Mutating a minibinder against RsmD

The target is 16S rRNA (guanine(966)-N(2))-methyltransferase RsmD from unclassified Pelagibacteraceae.

Target sequence: MRVISGTLKGRVIPILKTHDYRPTLSRIREDVFNLIQHNNELNVNLAESTFGDLFCGTGSMGIEALSRGAQKVIFNDLSIQNLNTLKIFLKNIPNDNYEIHQTDIFKHSESLIENCNIIYVDPPYNYDFNLFKINILPKLSKKCLVIYESNQNISNENLVFSKNYKNKKILFFRNN

Starting binder sequence: MLELLLKIAKELLEYAKKNGASKETIQEIEALIQIVEHTMEFLDELDDEDDEDKFQTEAVEKMVKDTIIEVMERLSQ

Computed backbone of the complex, before any changes:
Amino acid sequence: MRVISGTLKGRVIPILKTHDYRPTLSRIREDVFNLIQHNNELNVNLAESTFGDLFCGTGSMGIEALSRGAQKVIFNDLSIQNLNTLKIFLKNIPNDNYEIHQTDIFKHSESLIENCNIIYVDPPYNYDFNLFKINILPKLSKKCLVIYESNQNISNENLVFSKNYKNKKILFFRNN
Amino acid sequence: MLELLLKIAKELLEYAKKNGASKETIQEIEALIQIVEHTMEFLDELDDEDDEDKFQTEAVEKMVKDTIIEVMERLSQ
Repeated sequence: MRVISGTLKGRVIPILKTHDYRPTLSRIREDVFNLIQHNNELNVNLAESTFGDLFCGTGSMGIEALSRGAQKVIFNDLSIQNLNTLKIFLKNIPNDNYEIHQTDIFKHSESLIENCNIIYVDPPYNYDFNLFKINILPKLSKKCLVIYESNQNISNENLVFSKNYKNKKILFFRNN
Repeated sequence: MLELLLKIAKELLEYAKKNGASKETIQEIEALIQIVEHTMEFLDELDDEDDEDKFQTEAVEKMVKDTIIEVMERLSQ
């Protein structure tokens, strides 16, 4: 898959799984960053933000954030294979405004996420949103923009808006 | 070219282990093997490869090839 915009535009991110090929995933990435950069309801400045890609996989979301000028990106994944592949891509770019972590974000996350201004959350299949609310939301800074990927209907009082795709929703909400 | 890169990366992994390469270098080679294997798996699922698929495959091949060369130079010093 290719970086869509910014300083890394057109660079190829290695595919770790065949589902990463899908055009829908590139559309979601483009839509998410267009909203971050241009939607006044979200009220965030990417260039002044620490962006957390907390279940980063290939790192495509965090790499796009770097390319578009995020102040800093936190890459996190439990899979050492994912992180080692990500390191191969990242060593070939001139931008070093990132950190790479292997942390169980549901257990040991406060120091990692407390300074994030924006987080992207694509948790493992069937993770309960209530676990996210209990274990992660209290540790986030106030006004942190949360972008949550789900294949289920989720209701939350802090929801700003959502976007629907074929088999998933992308929820945008702001921490209190 | 992916099959050749996979063979070379696997041989490089065995050489690195025999010569006491750092854990970081061994993990780097293991990641190259995974990138090549996943790219081959992706191509096996395509009916027809379009120009974008070819471009992305060639970019991955170049990235893997360049990294193999860098690791070989590191291990020869």

Every structure and binding outcome described here is a computational prediction rather than a measurement.

1. The starting design, our initial running best, receives F55→M, Q56→M and A59→S in helix 3. All three original residues lie against target V12, while F55 also contacts target R2 and Q56 hydrogen-bonds to the backbone of target M1. The variant is predicted to weaken binding and is dropped. M56 and S59 still reach V12, but M55 only grazes R2 and the backbone bond is gone, as is one between binder E45 and target T18. These losses probably outweigh new contacts with target R22.

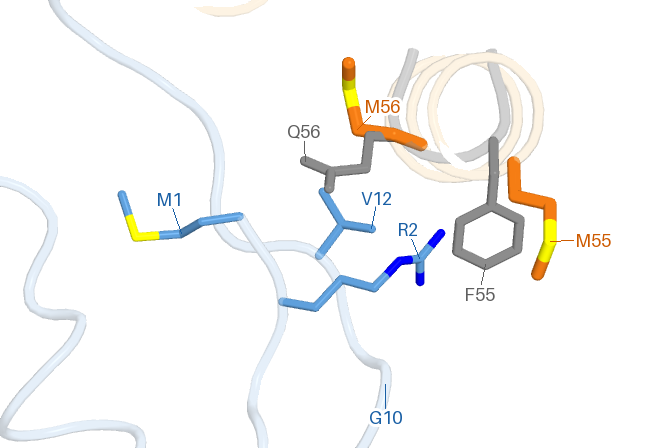
Q56→M and F55→M near target M1, R2 and V12, with old side chains gray, new ones orange and target residues blue. These views use one predicted model apiece and draw its polar contacts as dashes; the text follows the consensus of the predictions, so the two can differ.

2. I35→R and E41→Y change helix 2, where I35 nestles among target P14, T85 and I88 and E41 just brushes target T18. The result is a large predicted loss, and the binder can no longer be placed reliably. A likely cause is the long, charged arginine entering a mostly nonpolar patch, though the two mutations are not separated.

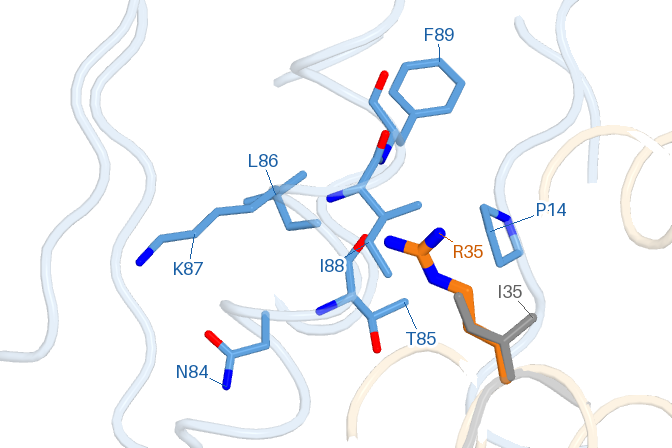
I35→R overlaid on the earlier design's pose, near target P14, T85 and I88.

3. This variant combines Q27→K, F42→L, E45→R and Q56→E. Originally, Q27 skims target N84, F42 rests on target I15, T18 and Y21, and E45 and Q56 hydrogen-bond to target T18 and M1, respectively. The set is computed to be strongly unfavorable. No dependable binding arrangement emerges, so contacts cannot show which mutation is responsible.

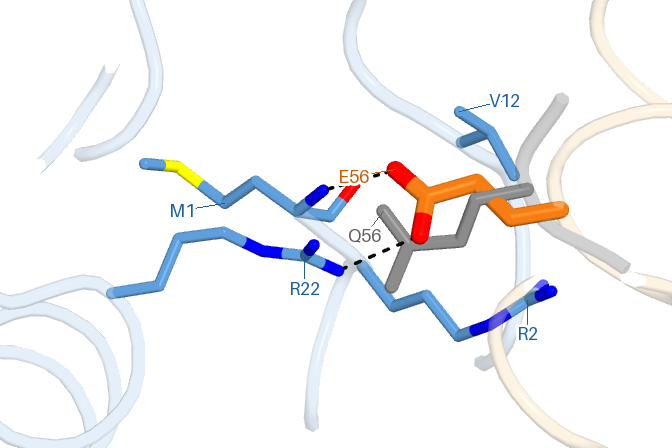
Q56→E beside target M1, R2, V12 and R22.

4. E45→S, Q56→W and M63→W replace the same two hydrogen-bonding residues and a helix 3 methionine that sits against target P14, I88 and F89. Together they are predicted to destabilize the complex severely, leaving its geometry uncertain. Two rigid tryptophans may be too bulky for sites that held flexible side chains.

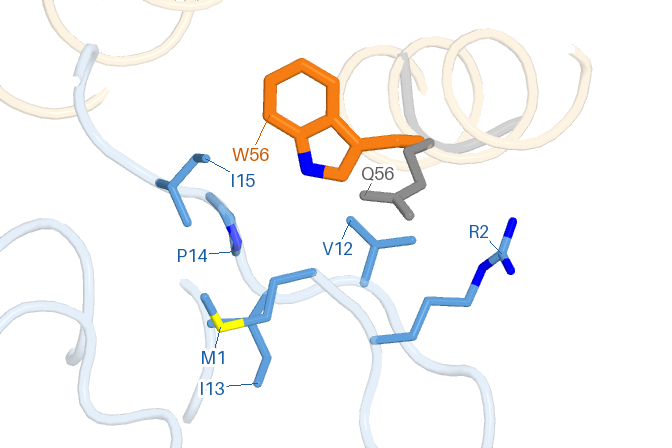
Q56→W with target M1, R2 and V12 through I15.

5. Next come F42→Y, K54→R, F55→Y and Q56→E. K54 has no lasting partner, F42 covers target I15, T18 and Y21, and F55 and Q56 share the area around target V12. The combination is predicted to be highly deleterious. The binder finds no trustworthy position, which leaves the effect of these fairly conservative mutations unexplained.

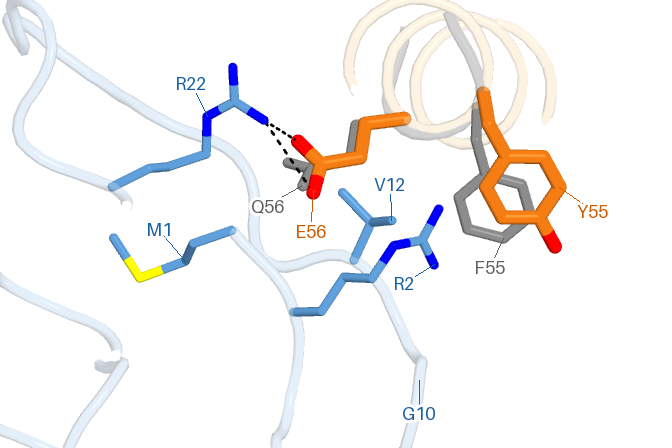
Q56→E and F55→Y near target M1, R2 and V12.

6. I35→T, F42→T, E52→L and Q56→Y span both contacting helices. I35 and F42 supply nonpolar packing, E52 forms a salt bridge with target R2, and Q56 bonds to the target M1 backbone. Binding is predicted to weaken sharply, with no well-defined complex. The threonines offer less hydrophobic surface and leucine cannot pair with a charge, so several losses may add up.

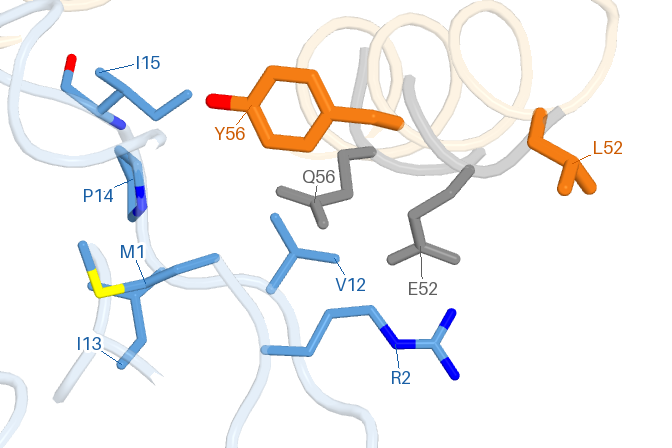
Q56→Y and E52→L superimposed on the earlier design's pose, by target M1, R2 and V12.

7. The mutations here are I35→D, H38→Y and F55→W. H38, in helix 2, leans on target L16 and hydrogen-bonds to its backbone; I35 occupies the patch around target I88, and F55 meets target R2 and V12. A large predicted loss follows, and the binding mode is unresolved. Every variant replacing I35 with a polar or charged residue has fared poorly, suggesting a need for hydrophobic packing, although each carries other mutations.

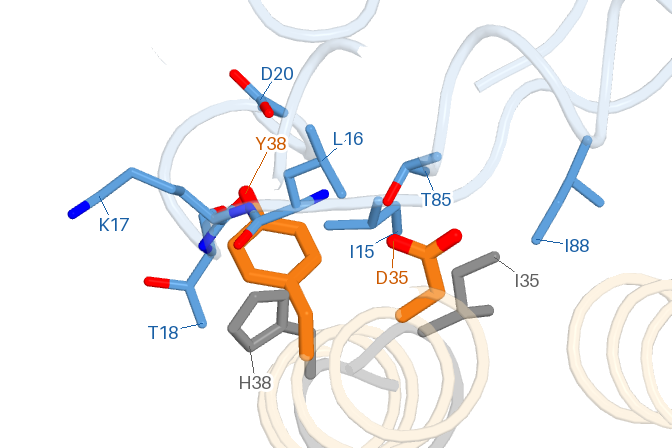
H38→Y and I35→D placed on the earlier design's pose, near target L16, T85 and I88.

8. L32→M, E41→K, F42→L and E70→Q are made together. L32 contacts target I88, E41 and F42 lie by target T18, and E70 in helix 3 forms a salt bridge with target K91. This is computed to be very unfavorable, and no reliable placement results. Removing two acidic groups may suit this lysine-bearing surface poorly, but altered packing could also contribute.

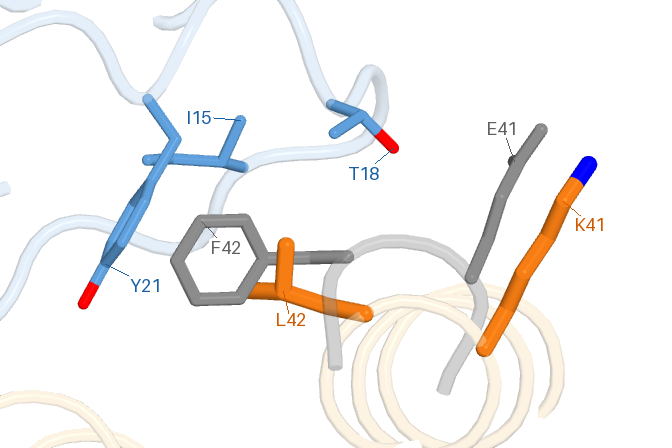
F42→L and E41→K beside target I15, T18 and Y21.

9. E28→R and E45→Q sit toward opposite ends of helix 2, where E28 pairs with the charge of target K91 and E45 hydrogen-bonds to target T18. The pair is predicted to destabilize the complex greatly. Without a credible structure the cause is uncertain, though an arginine facing K91 would plausibly turn attraction into repulsion.

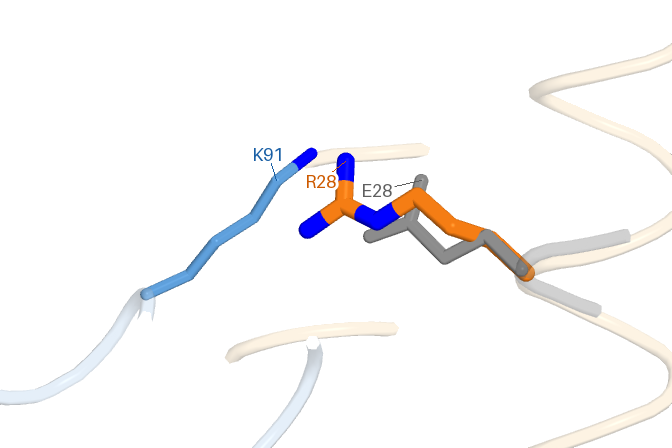
E28→R and target K91.

10. Helix 3 takes Q56→W, M63→L and T67→D. Q56 contacts target M1 and V12, M63 fits against target P14, I88 and F89, and T67 lightly touches I88. The variant is predicted to be strongly deleterious, with the binder's position left in doubt. Bulk at 56, branching at 63 and a charge beside nonpolar I88 are all possible causes.

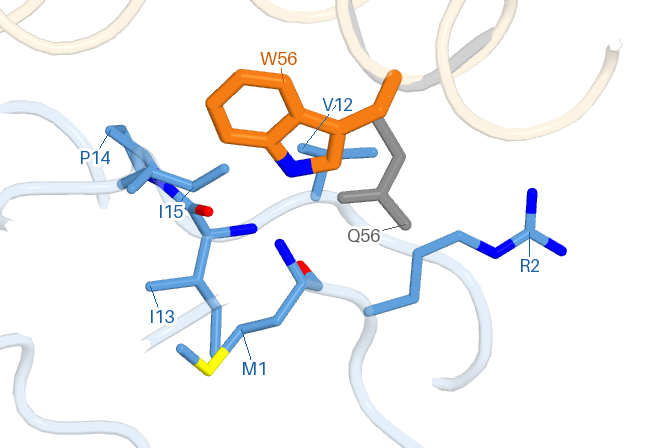
Q56→W overlaid on the earlier design's pose, near target M1, R2 and V12.

11. T39→R, F42→Y and Q56→E are applied, again to the starting design. T39 has no persistent target contact, F42 lies on target I15, T18 and Y21, and Q56 bonds to the target M1 backbone. The outcome is a large predicted gain, and this becomes the running best. E56 keeps the backbone bond and contact with target V12, while R39 and Y42 have no steady partners and binder E45 loses its bond to T18. A negative charge near target R2 might help, but the contacts do not explain the gain. Variant 5 also contains F42→Y and Q56→E, so the accompanying mutations evidently matter.

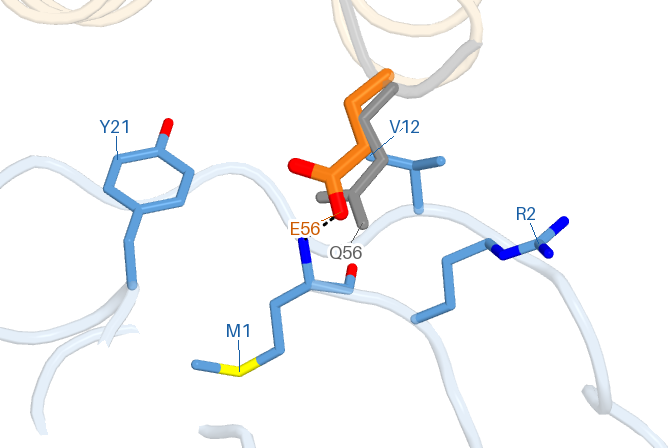
Q56→E with target M1, R2, V12 and Y21.

12. Q34→A and F55→Y are added to the new running best, in which Q34 of helix 2 meets target Q81 and F55 lies over target R2 and V12. They are predicted to be roughly neutral and are not kept. Y55 preserves both contacts, A34 only skims target L16, and binder H38 gains a hydrogen bond to the target T18 backbone. Either aromatic ring seems able to serve at 55.

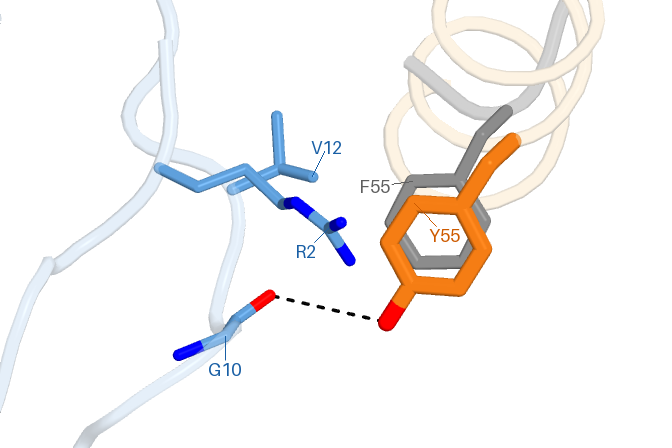
F55→Y beside target R2, G10 and V12.

13. Y42→M and M63→K replace a tyrosine with no steady partner and a methionine resting on target P14 and I88. Binding is predicted to weaken greatly, and no convincing arrangement is found. Lysine would bring charge into a nonpolar site. Variants with tryptophan or leucine there also lost ground, so methionine's combination of flexibility and hydrophobicity may matter, though none isolates it.

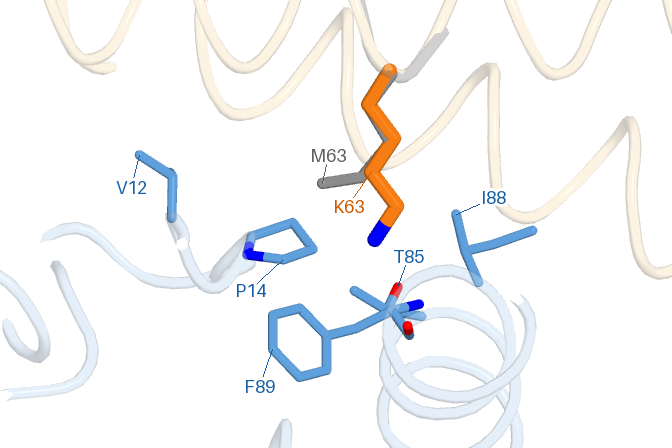
M63→K set on the earlier design's pose, among target P14, I88 and F89.

14. Q34→A and F55→Y return, now with E41→Q and V60→I. Q34 contacts target Q81 and F55 contacts target R2 and V12, while neither E41 nor V60 consistently reaches the target. The variant is computed to be favorable, and all four mutations enter the running best. A34 and Y55 retain their predecessors' partners, Q41 has none, and I60 in helix 3 just reaches V12. Comparison with variant 12 points to E41→Q, V60→I or both; isoleucine's extra carbon may begin to fill a gap.

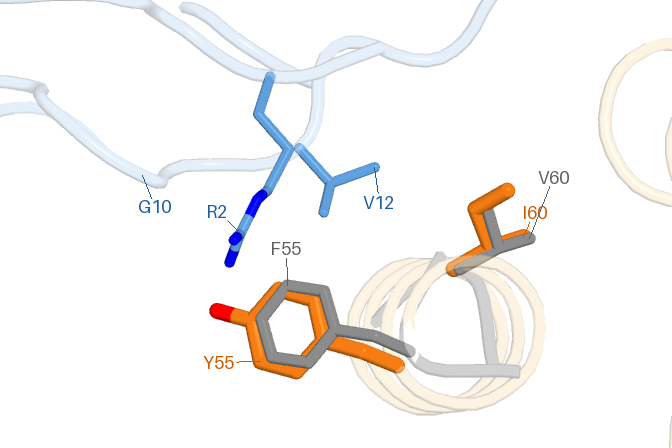
F55→Y and V60→I near target R2, G10 and V12.

15. H38→G and M40→Q both fall in helix 2. H38 now contacts target I15 through T18 and Y21 and bonds to the L16 backbone, whereas M40 has no regular target partner. The mutations are predicted to stabilize the complex and are carried forward. G38 makes only glancing contacts, but binder A34 now meets target L16, Q41 meets target K17, and E45 hydrogen-bonds to target Y21. The salt bridge from binder E52 to target R2 is lost. Glycine usually costs helix stability, yet removing the ring may let this target loop settle against neighboring residues; M40→Q could contribute too.

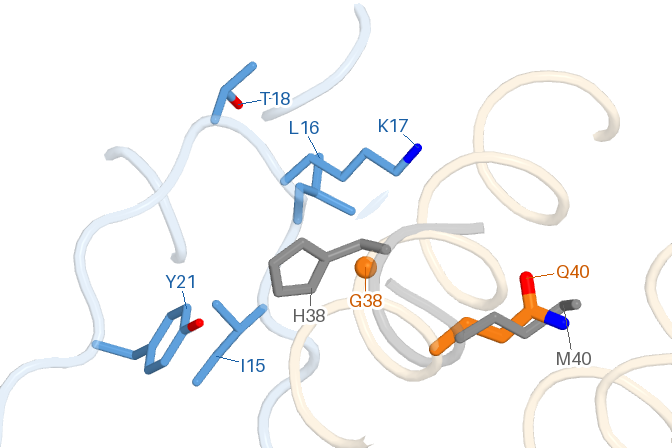
H38→G and M40→Q with target I15 through T18 and Y21.

16. E28→A and I60→E alter residues that, in the current running best, lie against target I88 and against target V12 and P14, respectively. There is a large predicted loss, so neither is kept. The complex has no dependable geometry. A carboxylate against valine and proline is a plausible cause, although shortening E28 may also cost packing.

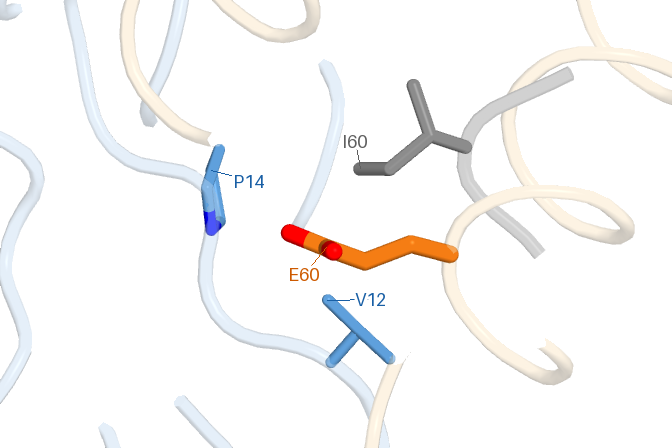
I60→E beside target V12 and P14.

17. I35→V and Y42→D act on the isoleucine among target P14, T85 and I88 and the tyrosine now resting on target Y21. The variant is predicted to weaken binding markedly and is set aside. V35 keeps P14 and T85 but no longer reaches I88, while D42 forms a salt bridge with target K17. Binder A34 loses target L16 and Q81, and E45 loses its bond to Y21. These losses apparently outweigh the new bridge and the restored contacts of binder E52 with target R2 and M63 with target F89.

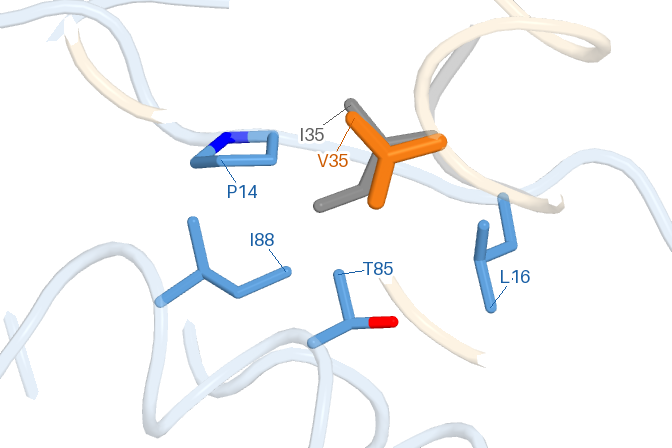
I35→V among target P14, L16, T85 and I88.

The best design overall is variant 15, a large predicted gain over the start, with a confidently modelled interface. It carries Q34→A, H38→G, T39→R, M40→Q, E41→Q, F42→Y, F55→Y, Q56→E and V60→I.

Final binder sequence: MLELLLKIAKELLEYAKKNGASKETIQEIEALIAIVEGRQQYLDELDDEDDEDKYETEAIEKMVKDTIIEVMERLSQ

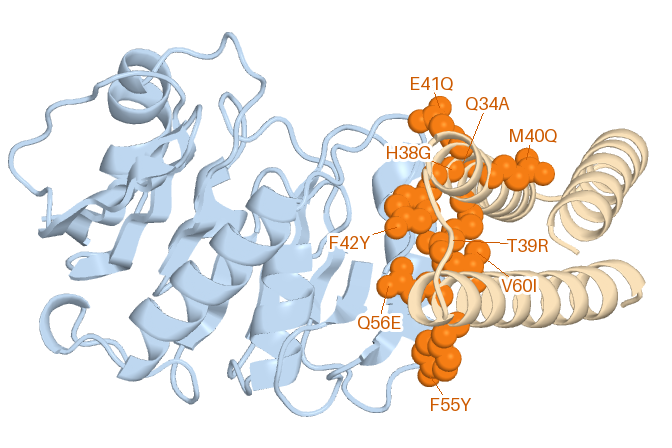
The whole final complex, with the target pale blue, the binder pale orange and side chains that differ from the start as orange spheres.

The predictions favor a hydrophobic center, with binder L32, I35, A59, I60 and M63 covering target V12, P14, T85 and I88. Isoleucine at 35 and methionine at 63 look especially worth keeping, though mutations always came in groups and individual preferences are inferences.

Around that center, they favor polar groups matched to the target: E56 bonding to the target M1 backbone and pairing with R2, T67 and E70 engaging target K91, and E45 bonding to target Y21. Phenylalanine or tyrosine suits position 55 beside target R2. Along the target loop from I15 to Y21, the preferred design has small residues at 34 and 38, glutamine at 41 and an aromatic ring at 42.

The predictions argue against charges at binder positions 35, 60 and 63, a smaller side chain at 35, large aromatics at 56 or 63, and a positive residue facing target K91. They also suggest that added salt bridges at the edge may not repay the loss of close packing.